Designing a nanobody against a Legionella hackeliae cupin

The target is a Cupin type-2 domain-containing protein from Legionella hackeliae: MLLMNGKLNLATKEKLSHGVELCEIHLDENVPFRGSYFAVQPGCQTPLDAHQEKEIWIILKGTGILHCDNRIIPVNENDILYFKAHSTHQICNSGANNLLVCSIYW

The starting nanobody, numbered sequentially along its chain: EVQLVESGGGLVQTGDSLRLSCAASGSIERLDSAAWFRQAPGKQRELVARVFSDGITEYADFAKVRFTISRDTAKQTVYLQMSSLRPEDTAVYYCAVRKRLKEYWGQGTQVTVSS

Modelled complex:
């Protein structure tokens, strides 16, 4: 299916364990990257993740604590995070509101 | 959905070898990684080894020399070859696979190494 100009469609939200919701962005096979939105409830965290794809996270709303390899980094709204292939990454929501992240990976 | 079944555990003596197998239902070629974890009584679950979709491997320090993780995509199976087993390797061994923020676990297989 070819993409049309305009707003991209989103997949149905998927509730994961540990207070995380994930929503994939519908892209066609010719786009060289993939994308998703995920939300982390207050006091919750993503699983510790690692994969061959490089990844960018854009913090759309909220604050948190990033665990990246062996580093602990506070993150804020509008921060842009980059993860090399196979690096470990996990974000904890240290705030009072949902932490909303847009992910682009390739 | 991916379902995992581990096998190959058992009671062995110090110095023995064992090969653990993890059979996956569903398409394993689209997964980000497959891994083996272990949990000894009273301890936290810890990574033993991981293999990524591009074939890169990662090992815990205790496993680097004695254990080998491998994958047979045609059989949709992940293996852990363990050699020179020691009593401290006694644990339940779990197979896990990942796709994005989703993680799937097997039920575990017991490995007991007698002194």
């Amino acid at each position: 299916m070819l993409l049309m100009n305009g707003k991209l469609n989103l997949a149905t939200k998927e509730k994961l364990s540990h207070g995380v919701e994930l929503c994939e962005i519908h892209l066609d096979e010719n786009v060289p990257f993939r994308g998703s939105y995920f939300a982390v409830q207050p006091g919750c965290q993503t699983p510790l993740d690692a994969h061959q794809e490089k990844e960018i996270w854009i913090i759309l709303k909220g604050t948190g604590i990033l665990h990246c390899d062996n580093r602990i980094i506070p993150v804020n709204e509008n921060d842009i995070l980059y993860f090399k292939a196979h690096s470990t990454h996990q974000i904890c929501n240290s705030g009072a509101n949902n932490l909303l992240v847009c992910s682009i990976y390739w | 959905e991916v379902q995992l079944v581990e096998s190959g555990g058992g009671l062995v003596q110090t110095g023995d070898s064992l090969r653990l197998s993890c059979a996956a239902s569903g398409s394993i070629e689209r997964l980000d990684s497959a891994a083996w974890f272990r949990q000894a009584p009273g301890k936290q679950r810890e990574l033993v080894a991981r293999v990524f979709s591009d074939g890169i491997t990662e090992y815990a320090d205790f496993a680097k020399v004695r254990f080998t993780i491998s994958r047979d995509t045609a059989k949709q199976t992940v293996y852990l070859q363990m050699s020179s087993l020691r009593p401290e390797d006694t644990a339940v061994y779990y197979c896990a696979v990942r796709k994005r923020l989703k993680e799937y676990w097997g039920q575990g297989t017991q490995v007991t190494v007698s002194s």

All structures here, and all gains, losses and ties, are computed rather than measured.

What is the predicted binding outcome of D54→H and I56→L in the binder's CDR2? D54 hydrogen-bonds to target Q52 and H86, and I56 rests against H86.

No meaningful shift. H54 lies against H86 without those hydrogen bonds, L56 only grazes target T88, and binder F52 trades target H51 and H86 for L48 and D49. Gains and losses may cancel, and the starting design remains the current lead.

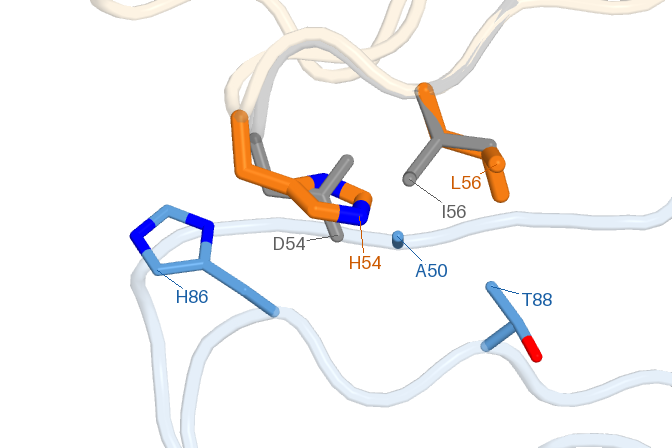
D54→H and I56→L near target A50, H86 and T88, with the old binder overlaid on the new pose (old side chains gray, new orange, target blue). These views use one predicted model apiece and draw its polar contacts as dashes; the text counts only contacts that most of the models share.

Is the binder predicted to be worse after D54→Q, I56→M and K102→E? The first two residues touch target H86, while K102, in CDR3, forms a salt bridge with target E14 and touches L16.

Yes, it is expected to bind worse, and no reliable pose emerges. Placing a negative charge beside E14 is a plausible cause, though the CDR2 substitutions may contribute.

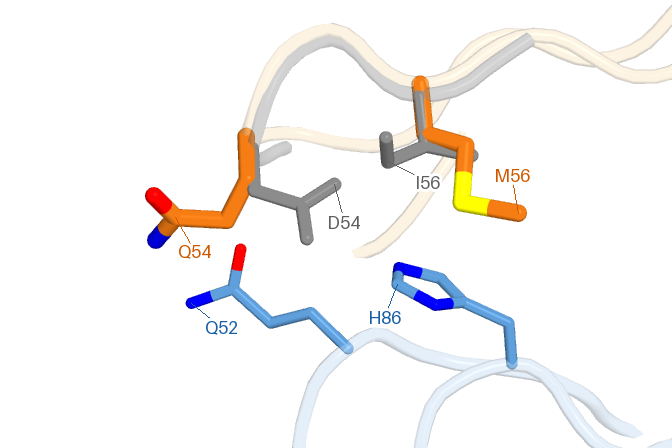
D54→Q and I56→M near target Q52 and H86, overlaid on the earlier pose.

If you tried F52→Y and R98→K, what would you anticipate for modelled binding? F52, in CDR2, lies against target A50, H51 and H86, and R98, in CDR3, hydrogen-bonds to the backbone of target L48.

Essentially no change. Y52 and K98 make the same contacts, probably because one keeps the ring and the other a hydrogen-bond donor. Neither is adopted.

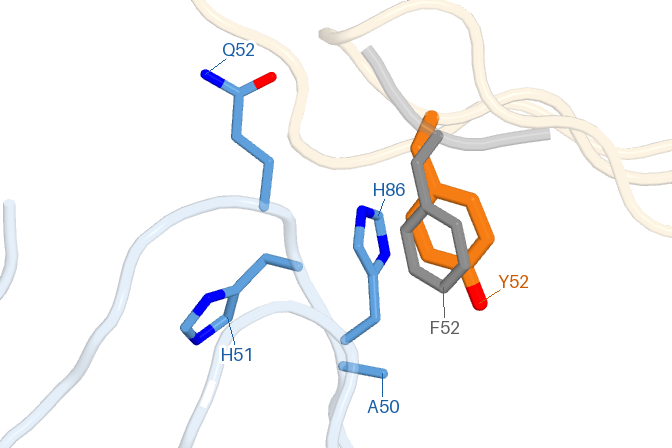
F52→Y near target A50, H51, Q52 and H86.

Is the mutant with I56→Y and R98→N predicted to improve on the current lead? I56 touches target H86, and R98 bonds to the target's L48 backbone.

Yes, an improvement, and both substitutions carry forward. Y56 still meets H86, while N98 merely brushes L48. The contacts do not explain the gain, although they suggest that the backbone bond is dispensable.

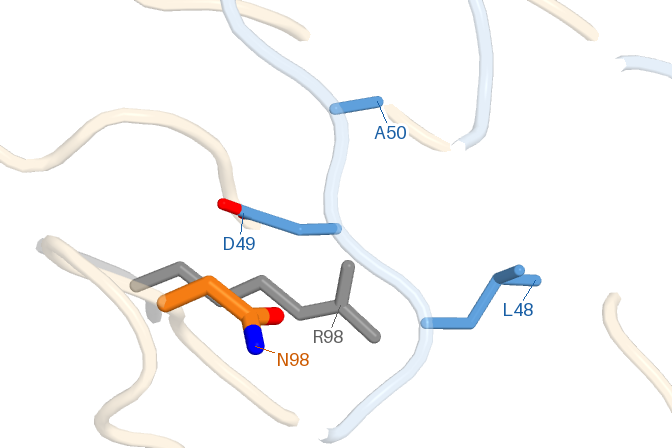
R98→N near target L48, D49 and A50.

Is modelled complex formation favored or disfavored by L101→I and K102→P in CDR3? L101 sits against target F38, T46 and D49, and K102 reaches target E14 and L16.

Strongly disfavored, with no dependable pose. Proline removes the charge and restricts the backbone, which may distort the loop. The isoleucine's own effect cannot be separated out.

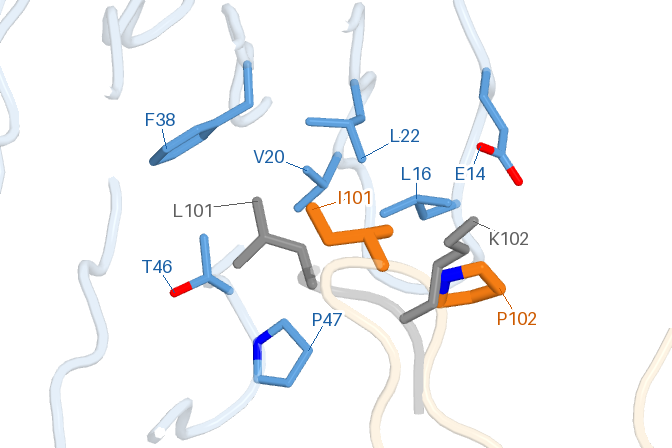
L101→I and K102→P near target E14, L16, F38 and T46, overlaid on the earlier pose.

Could S53→T, R100→Y and K102→I boost predicted affinity? S53, in CDR2, hydrogen-bonds to target Q52. R100, in CDR3, forms salt bridges with target D49 and E55 and hydrogen bonds with S36 and Y105, while K102 pairs with target E14.

No, predicted binding falls sharply, and the mutant cannot be placed with confidence. Stripping positive charges that face acidic target residues is the likely problem.

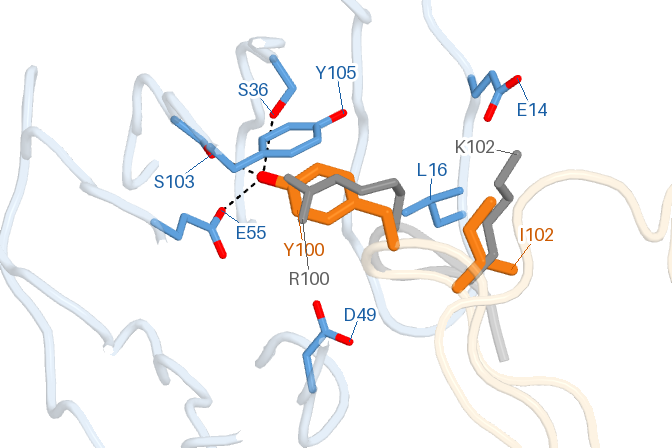
R100→Y and K102→I near target E14, D49, E55 and Y105.

What is the computed binding outcome of S33→F, S53→T and D54→Q? S33, in CDR1, grazes target A50, while S53 and D54 both hydrogen-bond to target Q52.

A large reduction, leaving no trustworthy pose. A bulky ring at position 33 may crowd the target, or the CDR2 bonds may be disturbed.

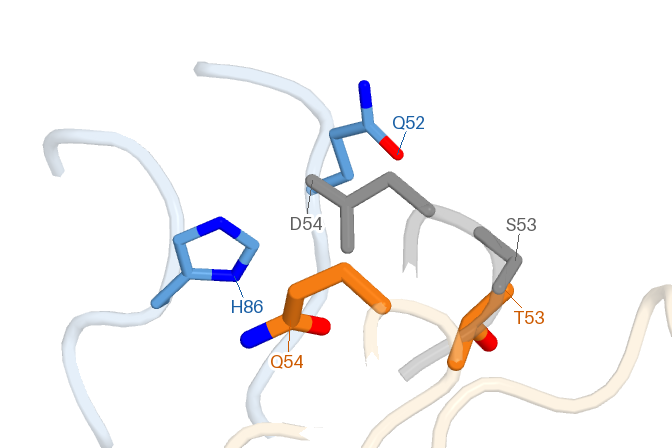
D54→Q and S53→T near target Q52 and H86.

Is the binder expected to be worse than the current lead after F52→S, D54→N and R100→N? F52 covers target A50, H51 and H86, D54 bonds to Q52 and H86, and R100 pairs with D49 and E55.

Yes, it is predicted to bind worse, in a shifted pose. S52 touches target D49, N54 meets A50 and bonds to the H86 backbone, and N100 retains only Y105. The new contacts apparently cannot replace the ring and the salt bridges.

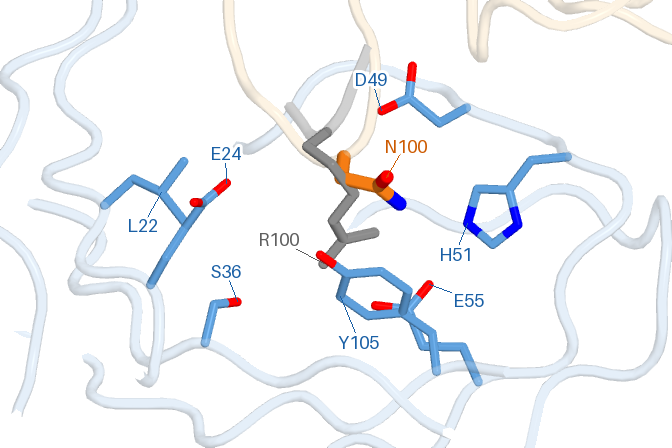
R100→N near target S36, D49, E55 and Y105.

If you tried R30→A, S53→R and K102→H, what binding prediction would you anticipate? R30, in CDR1, has no lasting target contact, S53 bonds to target Q52, and K102 meets E14 and L16.

Essentially no change, so the current lead stands. A30 stays clear, and H102 keeps L16 but loses E14. Binder R100 also loses target E55, and L101 loses T46 and D49. A new salt bridge from binder R53 to target E53 may compensate.

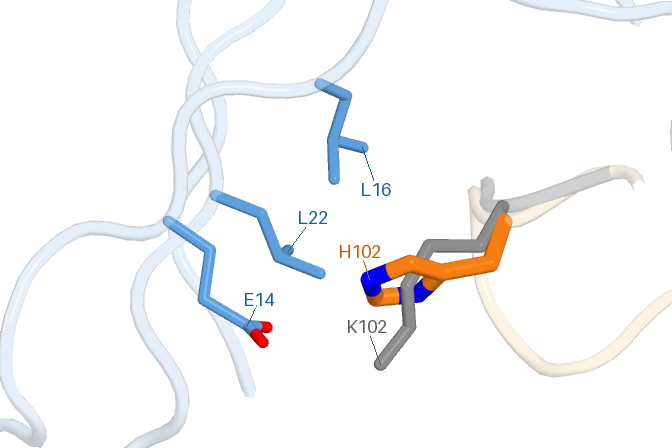
K102→H near target E14, L16 and L22.

Is the mutant with D32→E, Y56→G and R100→A predicted to be an improvement? D32, in CDR1, touches target H51 near the similarly charged D49 and E53. Y56 rests on target H86, and R100 pairs with D49 and E55.

No, a long step backward, without a credible pose. Glycine and alanine give up large contacting side chains, and the longer acid may add repulsion.

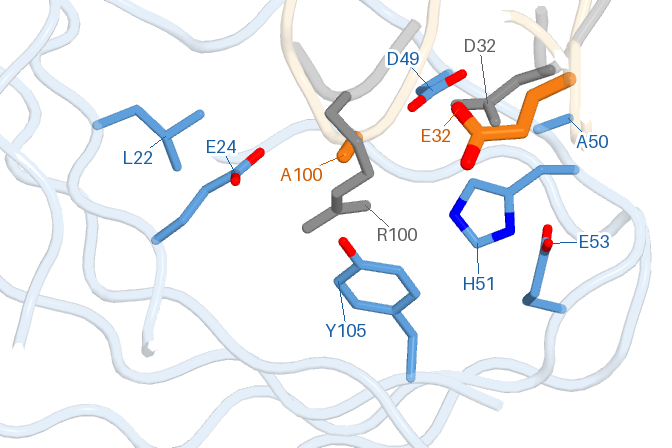
R100→A and D32→E near target D49, H51, E53 and Y105.

Is complex formation predicted to be favored or disfavored by D54→A, Y56→F and R100→L? D54 and Y56 meet target H86, and R100 engages target D49, E55 and Y105.

Disfavored, and the pose moves. A54 touches target H86, F56 moves to T88, and L100 lies against H51 and Y105. Binder K102 gains a salt bridge to target E24, but nonpolar packing seems a poor exchange for the arginine's polar bonds.

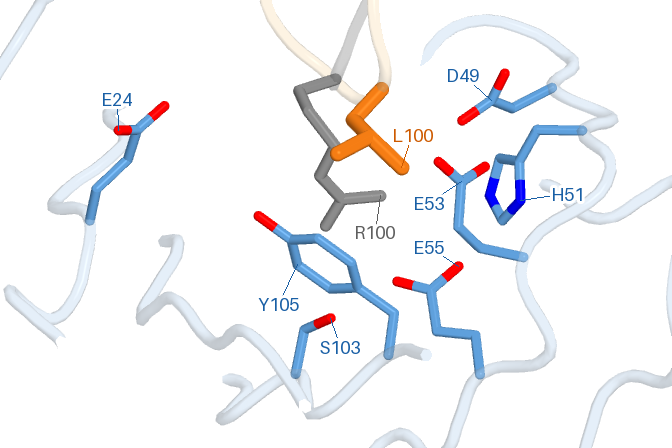
R100→L near target D49, H51, E55 and Y105.

Could R30→S, F52→L and S53→Y raise modelled affinity? R30 has no steady partner, F52 lies against target A50, H51 and H86, and S53 bonds to target Q52.

No, it likely reduces binding greatly, and no convincing pose is found. Losing the flat ring at position 52 while adding one next door may spoil the fit of CDR2.

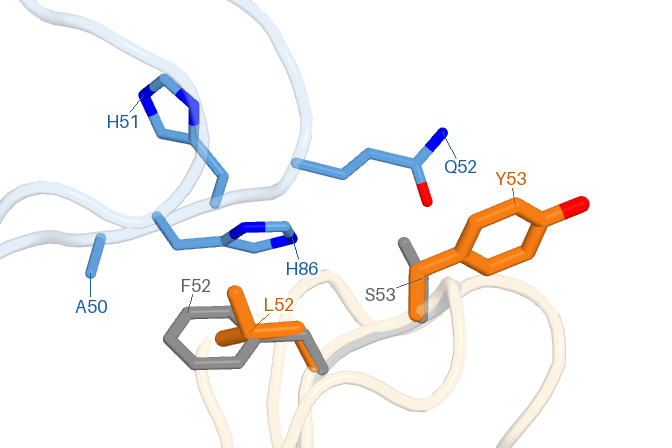
F52→L and S53→Y near target A50, H51, Q52 and H86, overlaid on the earlier pose.

What is the expected binding outcome of R30→N, L101→F and K102→R? R30 makes no steady contact, L101 touches target F38, T46 and D49, and K102 meets E14 and L16.

An improvement, making this mutant the current lead. F101 keeps leucine's partners and adds target L16 and P47. R102 preserves the E14 salt bridge, and N30 stays clear. Fuller coverage of this largely nonpolar patch may help, although no substitution is tested alone.

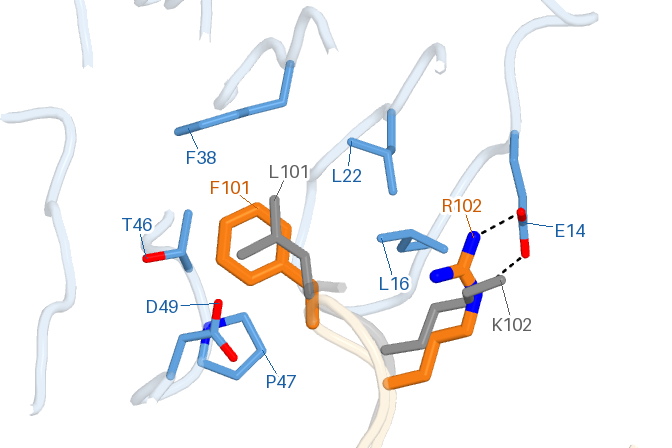
L101→F and K102→R near target E14, L16, F38, T46 and P47.

Is the binder computed to be worse after Y56→F, R100→K and R102→L? Y56 touches target H86. R100 pairs with target D49 and E55 and bonds to S36 and S103, while R102 pairs with E14.

Yes, predicted binding is weaker. F56 keeps H86, but K100 touches only target L22, and L102 only L16. The lost salt bridges probably matter. Lysine keeps the charge yet does not reproduce the bonds of arginine's broad guanidinium group.

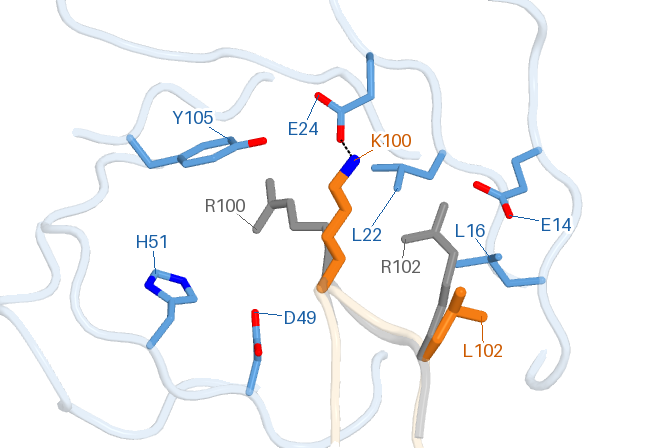
R100→K and R102→L near target E14, L16, L22 and D49.

If you tried F52→Y, D54→I and R100→T, what would you expect of modelled binding? F52 and D54 both meet target H86, D54 also bonds to Q52, and R100 pairs with D49 and E55.

A steep decline, with no reliable pose. Y52 was tolerated earlier, so suspicion falls on the lost polar bonds at position 100, or on isoleucine's fit at 54.

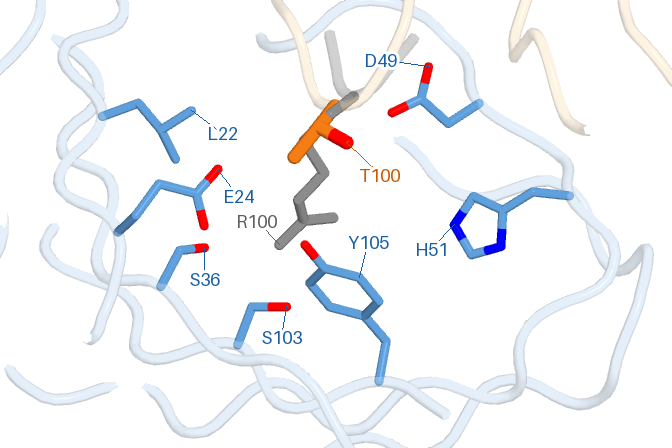
R100→T near target S36, D49, S103 and Y105.

Is the mutant with D54→Y, F101→V and R102→K predicted to improve on the current lead? D54 bonds to target Q52 and H86, F101 spans L16, F38, T46, P47 and D49, and R102 pairs with E14.

Yes, an improvement, and all three carry forward in a shifted pose. Y54 lies against target A50 and H86. V101 nestles among V20, L22, F38 and T46, and hydrogen-bonds through the backbone to H18. K102 keeps E14 and adds L16 and L22. Since both phenylalanine and valine appear in improved mutants, nonpolar fit at 101 probably matters more than size.

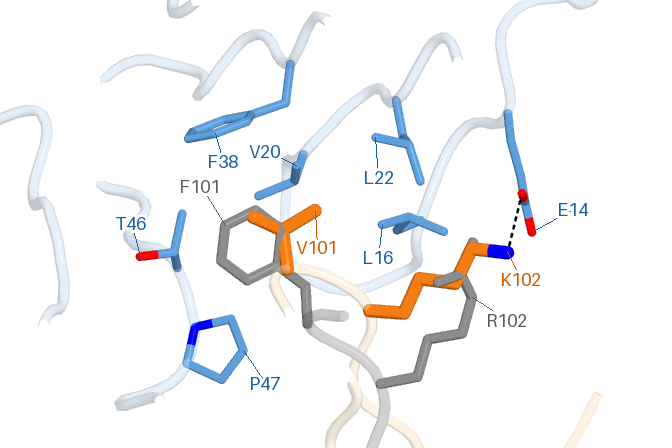
F101→V and R102→K near target E14, L16, V20, L22, F38 and T46.

Is predicted complex formation favored or disfavored by D32→G, S33→L and F52→Y? D32 touches target H51 and the similarly charged D49, S33 grazes L48, and F52 rests on A50.

Strongly disfavored. G32 only brushes A50, L33 meets L48, and Y52 moves to target T88. Binder Y54 loses A50, and N98 swaps its hydrogen bond to D49 for the L48 backbone. Disrupted packing seems to outweigh any relief from repulsion at position 32.

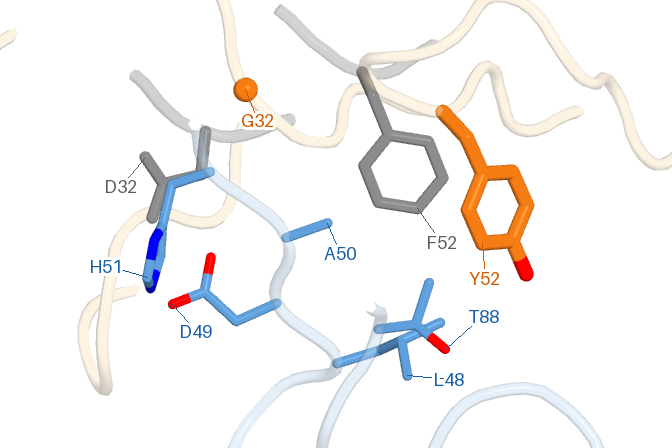
F52→Y and D32→G near target D49, A50, H51 and T88.

The best design overall carries R30→N, D54→Y, I56→Y, R98→N and L101→V. It is predicted to bind far better than the start, with moderate confidence in its interface.

Its sequence is: EVQLVESGGGLVQTGDSLRLSCAASGSIENLDSAAWFRQAPGKQRELVARVFSYGYTEYADFAKVRFTISRDTAKQTVYLQMSSLRPEDTAVYYCAVNKRVKEYWGQGTQVTVSS

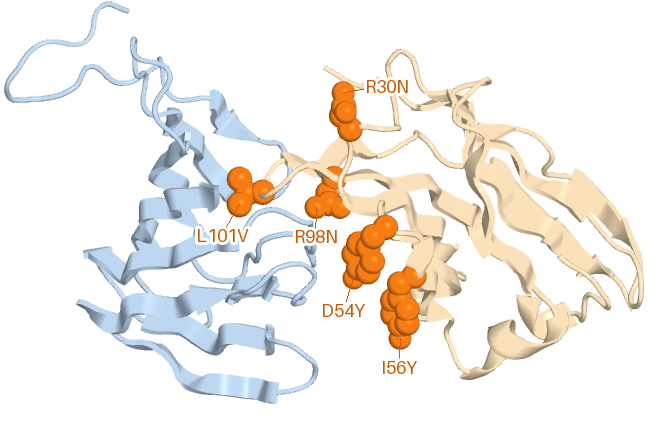
The final complex, with the target pale blue, the binder pale orange and side chains that differ from the start as orange spheres.

The predictions favor a CDR3 that combines positive charge with nonpolar packing. Binder R100 ends up paired with target E53 and lying against H51 and Y105, and every mutant replacing it fares worse, though always alongside other substitutions. Position 101 suits a hydrophobic side chain facing target F38 and T46, and position 102 suits lysine or arginine facing E14. Binder N98 supports these with a hydrogen bond to target D49.

In CDR2, the predictions favor aromatic rings at binder positions 52 and 54, against target A50 and H86. Tyrosine at 56 arrives with an improvement but has no clear final contact. The predictions discourage replacing R100 or D32, putting an acid or proline at 102, adding bulk at 33 and removing the ring at 52, although each warning rests on combined substitutions.